Side-chain replacements in a minibinder against NudJ

A tryptophan sits on a strand of our target, the phosphatase NudJ, and its broad indole ring makes a good landmark for the site. We approach it with a 79-residue minibinder. All the structures and outcomes here come from computation, and none has been measured.

The target: MNQEASSPYTPHCTVATVVERQQRYLLVLEERNGRLLYNQPAGHLEAGESLIEAAARETLEETAWNVQIRAYLGVSLYRAPANGVTYVRHSFSGRAMGFEPERALDSGIVEAVWLDITEIEALRDHLASPLVYQDILRYRQDKLYPLEMADTYIAP

The starting binder: MRRKRLRVSIRKFDGPLFVVIQDIEDGRDHFYFIKGELTEEAVDRLIEKHPRLKRFRDEMLEVIRTGKPVVFEIEVEED

Structure prediction before any mutation:
Amino acid sequence: MNQEASSPYTPHCTVATVVERQQRYLLVLEERNGRLLYNQPAGHLEAGESLIEAAARETLEETAWNVQIRAYLGVSLYRAPANGVTYVRHSFSGRAMGFEPERALDSGIVEAVWLDITEIEALRDHLASPLVYQDILRYRQDKLYPLEMADTYIAP
Amino acid sequence: MRRKRLRVSIRKFDGPLFVVIQDIEDGRDHFYFIKGELTEEAVDRLIEKHPRLKRFRDEMLEVIRTGKPVVFEIEVEED
């Protein structure tokens, strides 16, 4: 009956970035298993990178935009209804620095778009999770924290 | 004189129709949508509000009819 787990519970560590330009927000249209949903640039932390590095990398790979990560928006624990996966999601804000028109986007990304808040509100039922809209609201409410809150410590 | 290359995508979800027109070189885009019933009248109202969409009327109606998205490139002259 009671069998102790020999390893800790390991939710997925992910990063997500709010990129605002002229009151528009950078989103990606994703296609997964025949479903089309809008998401913010996001993905898993990979071995050997900081959270900030992951946020910039995922944004470039998914949108072809180079971004400078500017602030921490916080961490959310989110259990995705579609697959039951629990995500520890670190959200950042970033500033668009340049566009790479020749860059192919990651597999499963249909397009990257800049949407204003009214367009995002109209698309609420087509967002990949409620955290997409919530992170944008946090950004708009100036709930921004220093990047040092997402520190990377390398132990000897 | 510089000509702009635009990528146009038109997609239908359950409910809304979306039109994205993106400048291929700088990534700037414009997003248009119809929320609610997708009829010829709704398309014509969208075009009345955004006259640049007039040239894509047939494509919007084709996507509504078939459910299949269209993606294509055009060249326009920069003003």

Each variant makes its replacements in the running best, which at first is the starting binder.

1. We begin with Arg7→His + Phe18→Met, on the binder's first and second strands. The start has no reliable pose, so we cannot say what the old residues touch. The variant's predicted affinity comes out behind. It has no reliable pose either, leaving the result unexplained, and we keep the start.

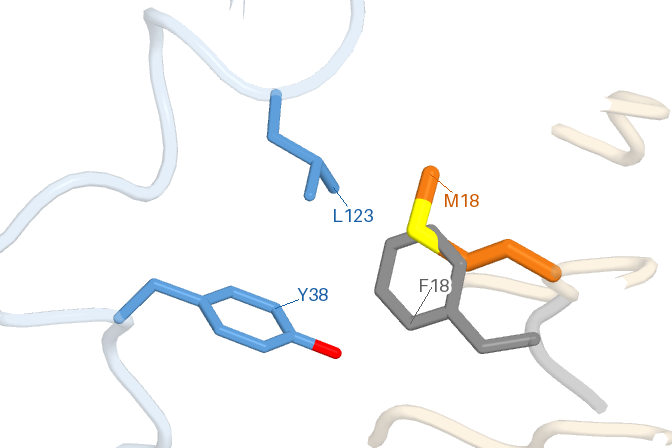
Phe18→Met near target Tyr38 and Leu123, with the old side chain gray, the new one orange and target residues blue. These views use one predicted model apiece and draw its polar contacts as dashes; only those that persist from model to model count as bonds in the text.

2. Arg28, on the third strand, likewise has no contacts we can assign. When you put Arg28→Met into the binder, predicted affinity rises. A defined pose appears, with Met28 against target Arg21, Trp65 and our landmark, Trp114. Methionine probably suits the two rings and avoids placing a positive charge beside Arg21. We carry it forward.

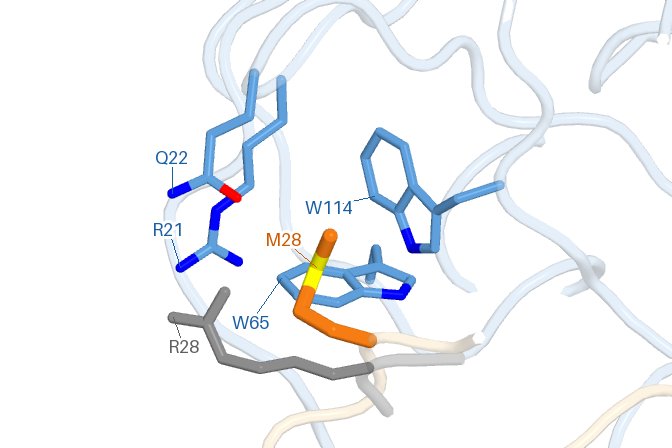
Arg28→Met among target Arg21, Gln22, Trp65 and Trp114.

3. Next is Arg5→Pro + Lys35→Met, at strand residues that only graze target Glu102 and Ala122, respectively. Predicted affinity: much worse. The pose becomes uncertain. Proline lacks a backbone NH and may disrupt the first strand, though we cannot separate the two replacements.

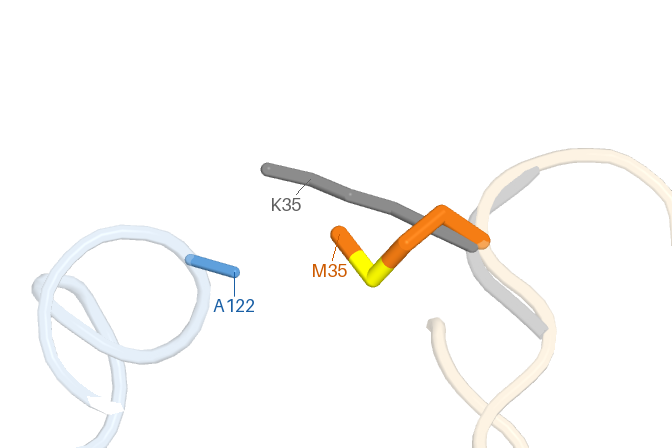
Lys35→Met near target Ala122, with the variant laid onto the earlier design's pose.

4. Glu25→Asp shortens a binder loop residue that brushes target Phe99 and Pro101. Relative to the running best, it seems to disfavor complex formation in the model. No dependable pose remains, which such light contacts do not explain.

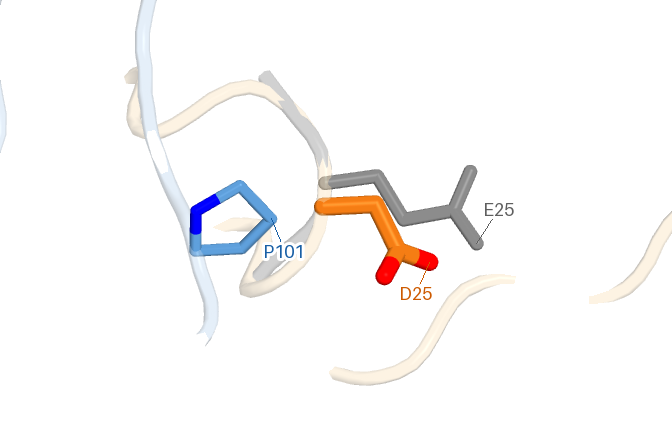
Glu25→Asp near target Pro101.

5. Arg11→Lys changes a first-strand residue that rests on target Leu29 and forms a salt bridge with Glu111. What this does to predicted binding is reduce it sharply, and the pose is lost. Both residues are positive, so arginine's reach or flat guanidinium group may matter here.

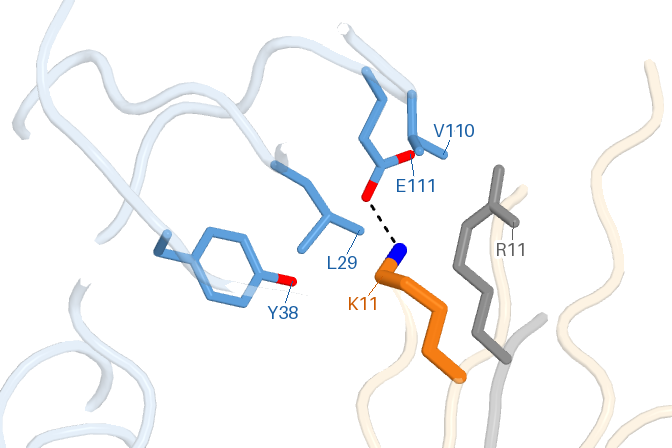
Arg11→Lys with target Leu29, Tyr38, Val110 and Glu111.

6. Arg11→Ile + Phe31→Trp replaces that same arginine and a third-strand ring lying against target Leu115, Glu119 and Leu123. Computed affinity comes out far behind the running best, with no clear placement. Isoleucine cannot form the salt bridge and tryptophan may crowd its neighbors; either could be responsible.

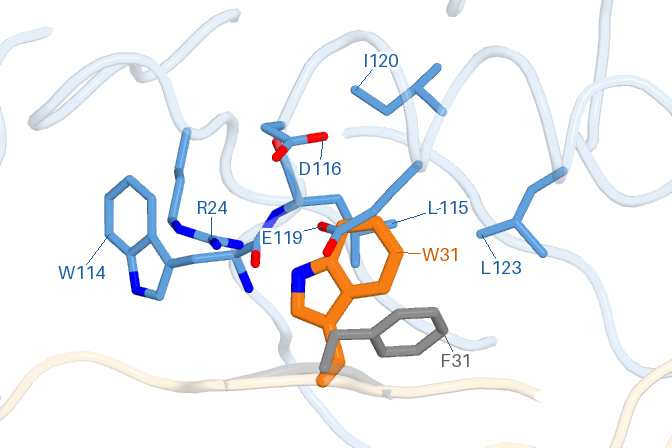
Phe31→Trp near target Leu115, Glu119 and Leu123, laid onto the earlier design's pose.

7. Binder Asp29 leans on target Val113 and Trp114 and hydrogen-bonds to the Trp114 backbone. When you put in Asp29→Ser, predicted affinity rises greatly. Serine keeps the hydrogen bond while shedding the packing, suggesting that a small, neutral group fits better than a carboxylate this close to the target's strand. Ser29 joins Met28 in the running best.

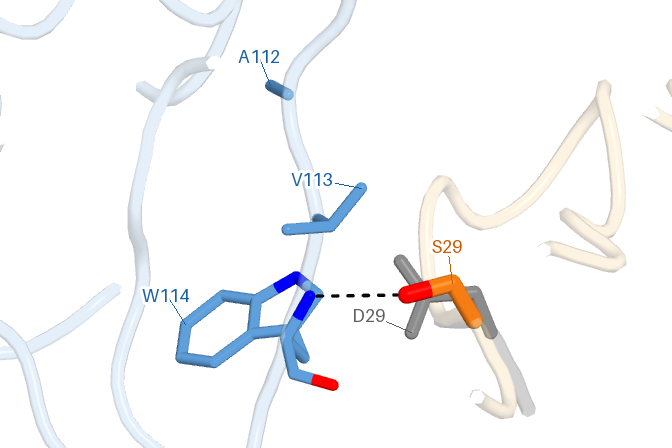
Asp29→Ser beside target Ala112, Val113 and Trp114.

8. Now take Met28→Leu + Phe31→His. The methionine touches target Arg21, Trp65 and Trp114, and the phenylalanine touches Leu115, Glu119 and Leu123. Modelled affinity: worsened. Leucine keeps the same partners, but histidine loses Leu123. A more polar ring may suit that patch less well, although neither replacement is tested alone.

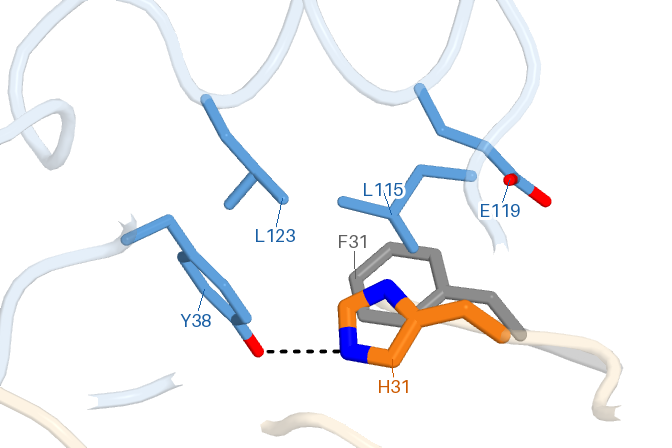
Phe31→His with target Tyr38, Leu115, Glu119 and Leu123.

9. In Pro16→Leu + His30→Asp, the old proline sits against target His126, and the old histidine just reaches target Arg24. The pair is predicted to favor complex formation. Leu16 touches Leu123 as well as His126, and Asp30 forms a salt bridge with Arg24; either gain could help. Elsewhere, binder Asp14 takes over from Phe13 against His126, binder Phe31 gains target Tyr38, and binder Arg11 leaves target Leu29. We keep both replacements.

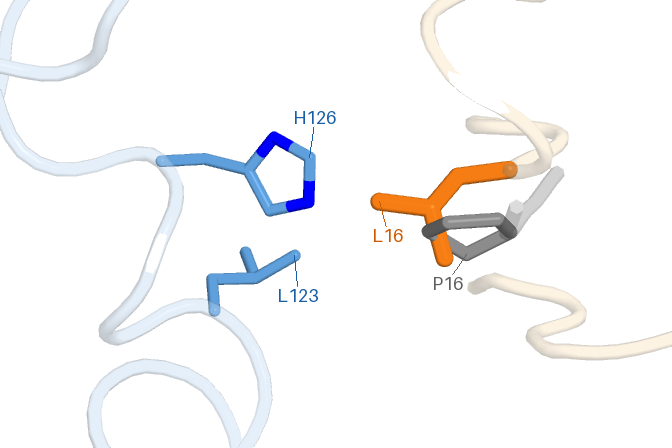
Pro16→Leu beside target Leu123 and His126.

10. Lys35→Arg alters a residue now hydrogen-bonded to the backbone of target Ala122. What it does to predicted binding is essentially nothing. Arginine keeps that bond and adds a salt bridge to target Asp125, perhaps offset by the cost of shedding water. Lys35 stays.

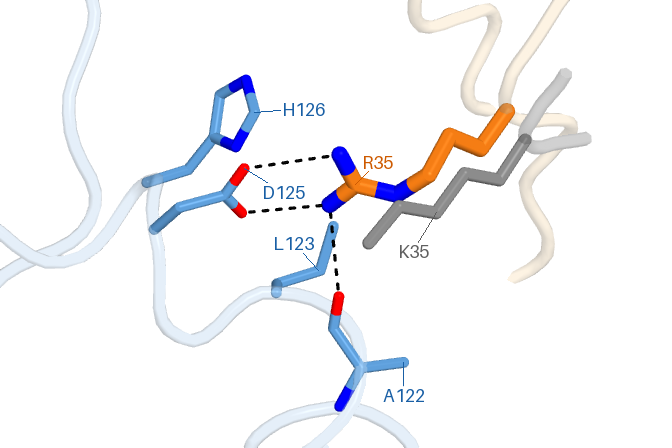
Lys35→Arg near target Ala122, Leu123, Asp125 and His126.

11. Consider Arg11→Lys + Gln22→Met. The arginine touches target Val110 and pairs with Glu111, while the glutamine skims target Phe99 and Ala112. Predicted affinity comes out behind the running best. Yet lysine keeps both contacts and adds a hydrogen bond to the Val110 backbone, methionine settles on Phe99, and binder Phe13 and Asp14 gain target Glu31 and Arg35, respectively. The contacts do not explain the decline, though it echoes the earlier lysine result.

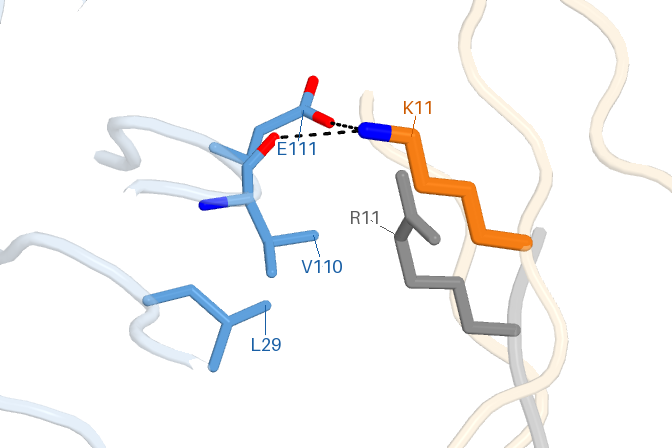
Arg11→Lys with target Leu29, Val110 and Glu111.

12. Binder Gly27 and Ser29 both hydrogen-bond to target Trp114, the glycine through its own backbone. When you put in Gly27→Trp + Ser29→Tyr, expected affinity falls steeply. The binder has no settled position, plausibly because large rings keep its third strand from approaching the target.

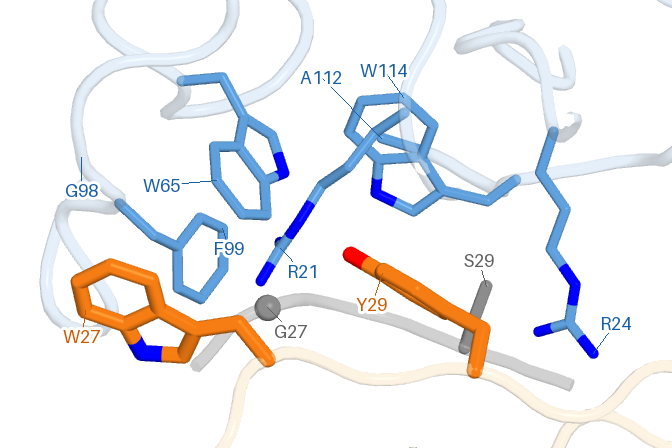
Gly27→Trp + Ser29→Tyr near target Arg21, Arg24, Trp65, Phe99 and Trp114.

13. With Phe18→Trp + Ser29→Glu, we change a ring resting on target Tyr38 and the serine bonded to target Trp114. Computed affinity: much worse. No trustworthy pose emerges. An unwelcome charge at position 29 would fit the earlier aspartate comparison, but the tryptophan may also contribute.

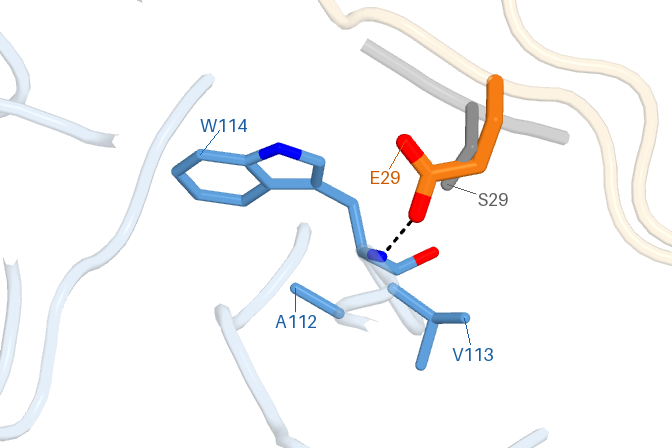
Ser29→Glu beside target Ala112, Val113 and Trp114.

14. Phe33→Ser removes a third-strand ring that covers target Ala122. In the model, this seems to leave complex formation about the same. Serine finds no lasting partner, and binder Phe18 and Phe31 lose target Tyr38, but binder Lys35 now leans on Ala122, which may compensate. We retain Phe33.

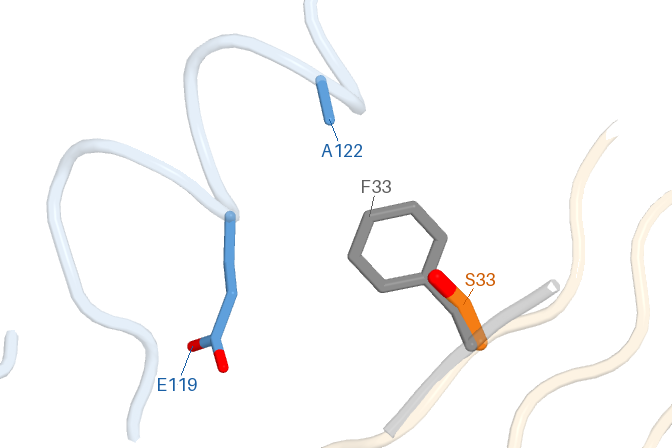
Phe33→Ser near target Glu119 and Ala122.

15. Leu16→Phe + Phe18→Thr reworks the second strand, where the leucine touches target Leu123 and His126 and the phenylalanine touches target Tyr38. What this does to predicted binding is improve it. Phe16 keeps both partners, while Thr18 only grazes Tyr38. Binder Phe13 now reaches Tyr38, binder Asp14 forms a salt bridge with target Arg35, and binder Arg7 loses one with target Glu111. Moving the bulk along the strand may let this region fit better. The pair goes forward together.

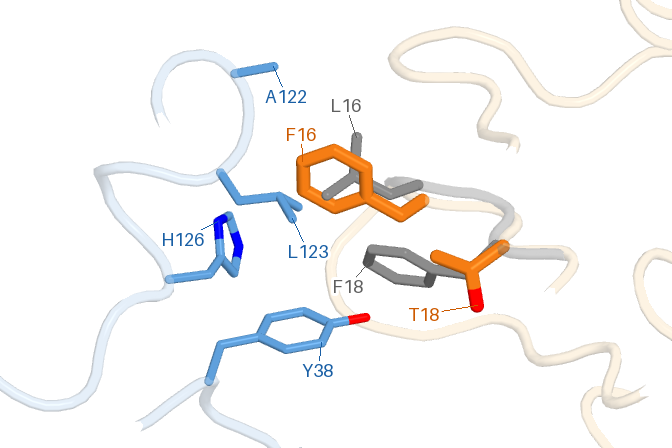
Leu16→Phe + Phe18→Thr with target Tyr38, Ala122, Leu123 and His126.

16. Glu25→Ile takes the charge off the loop residue that brushes target Phe99. Its predicted affinity, set against the running best, comes out even. Isoleucine only skims target Phe99 and Pro101, probably too lightly to benefit from being hydrophobic, and binder Arg7 regains its salt bridge to no evident advantage. Glu25 stays.

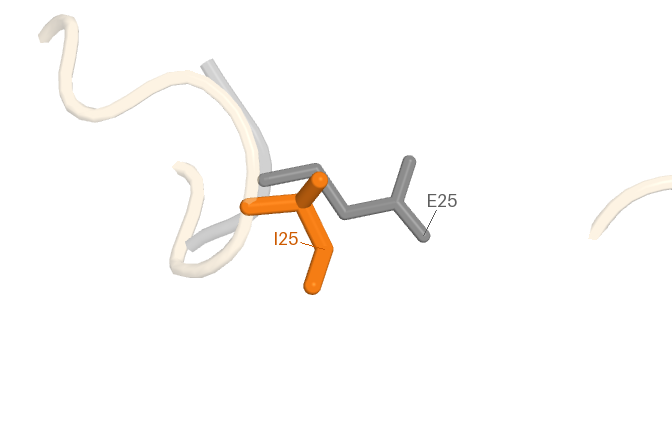
Glu25→Ile, with no target residue close enough to be drawn.

17. Gly27→Ile + Ser29→Asp changes the two residues hydrogen-bonded to target Trp114; the serine's backbone now also bonds to target Arg24. The pair seems to strongly disfavor the modelled complex, and no convincing pose remains. Aspartate has already fared worse than serine here, and a branched side chain at 27 may add crowding.

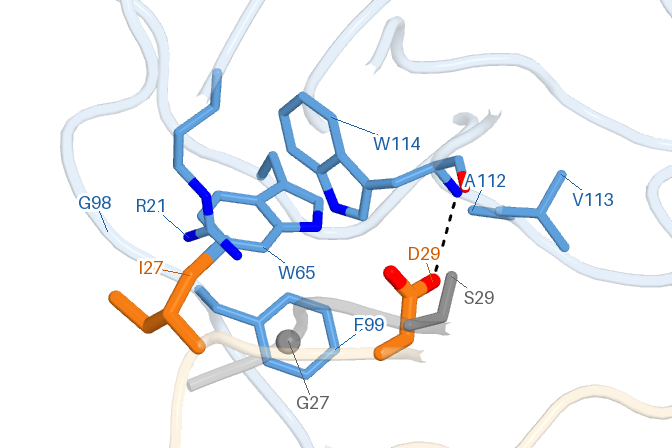
Gly27→Ile + Ser29→Asp near target Arg21, Trp65, Val113 and Trp114.

The overall best is variant 15, which differs from the start by Pro16→Phe + Phe18→Thr + Arg28→Met + Asp29→Ser + His30→Asp. It is predicted to bind far better than the start, with a confidently modelled interface.

Its sequence: MRRKRLRVSIRKFDGFLTVVIQDIEDGMSDFYFIKGELTEEAVDRLIEKHPRLKRFRDEMLEVIRTGKPVVFEIEVEED

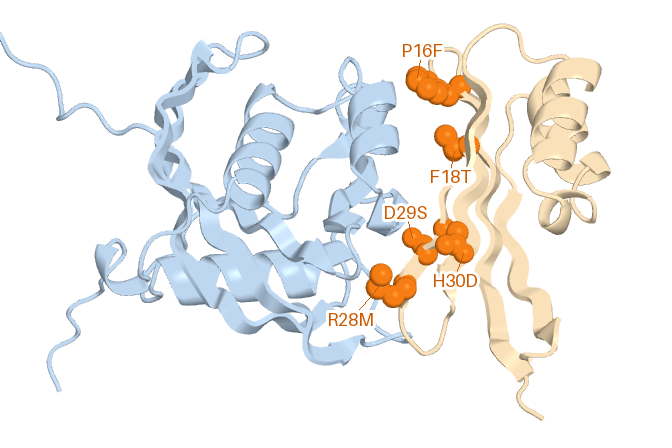
The whole final complex, with the target pale blue, the binder pale orange and side chains that differ from the start as orange spheres.

So what does NudJ want from a binder? The predictions favor a third strand lying close against target Trp114, with glycine at 27, hydrophobic methionine at 28 and small, neutral serine at 29. Met28 and Ser29 have the clearest support, since each helps as a single replacement. Further along, the favored design offers an aspartate at 30 to target Arg24 and a phenylalanine at 31 to target Tyr38, Leu115, Glu119 and Leu123.

On the other strands, the predictions favor arginine at 11, facing target Glu111, and a hydrophobic residue at 16 against target Leu123 and His126, best as phenylalanine paired with threonine at 18. The evidence for 16, 18, 27, 30 and 31 comes only from paired replacements. Binder Ser9, Phe13, Asp14 and Val20 also make contact but are never varied, while position 33 tolerates losing its ring.

The predictions argue against arginine at 28, bulk at 27, and bulk or negative charge at 29, and they suggest caution with proline in the first strand. They also warn that keeping a charge is no guarantee: lysine at 11 and aspartate at 25 both lower predicted affinity.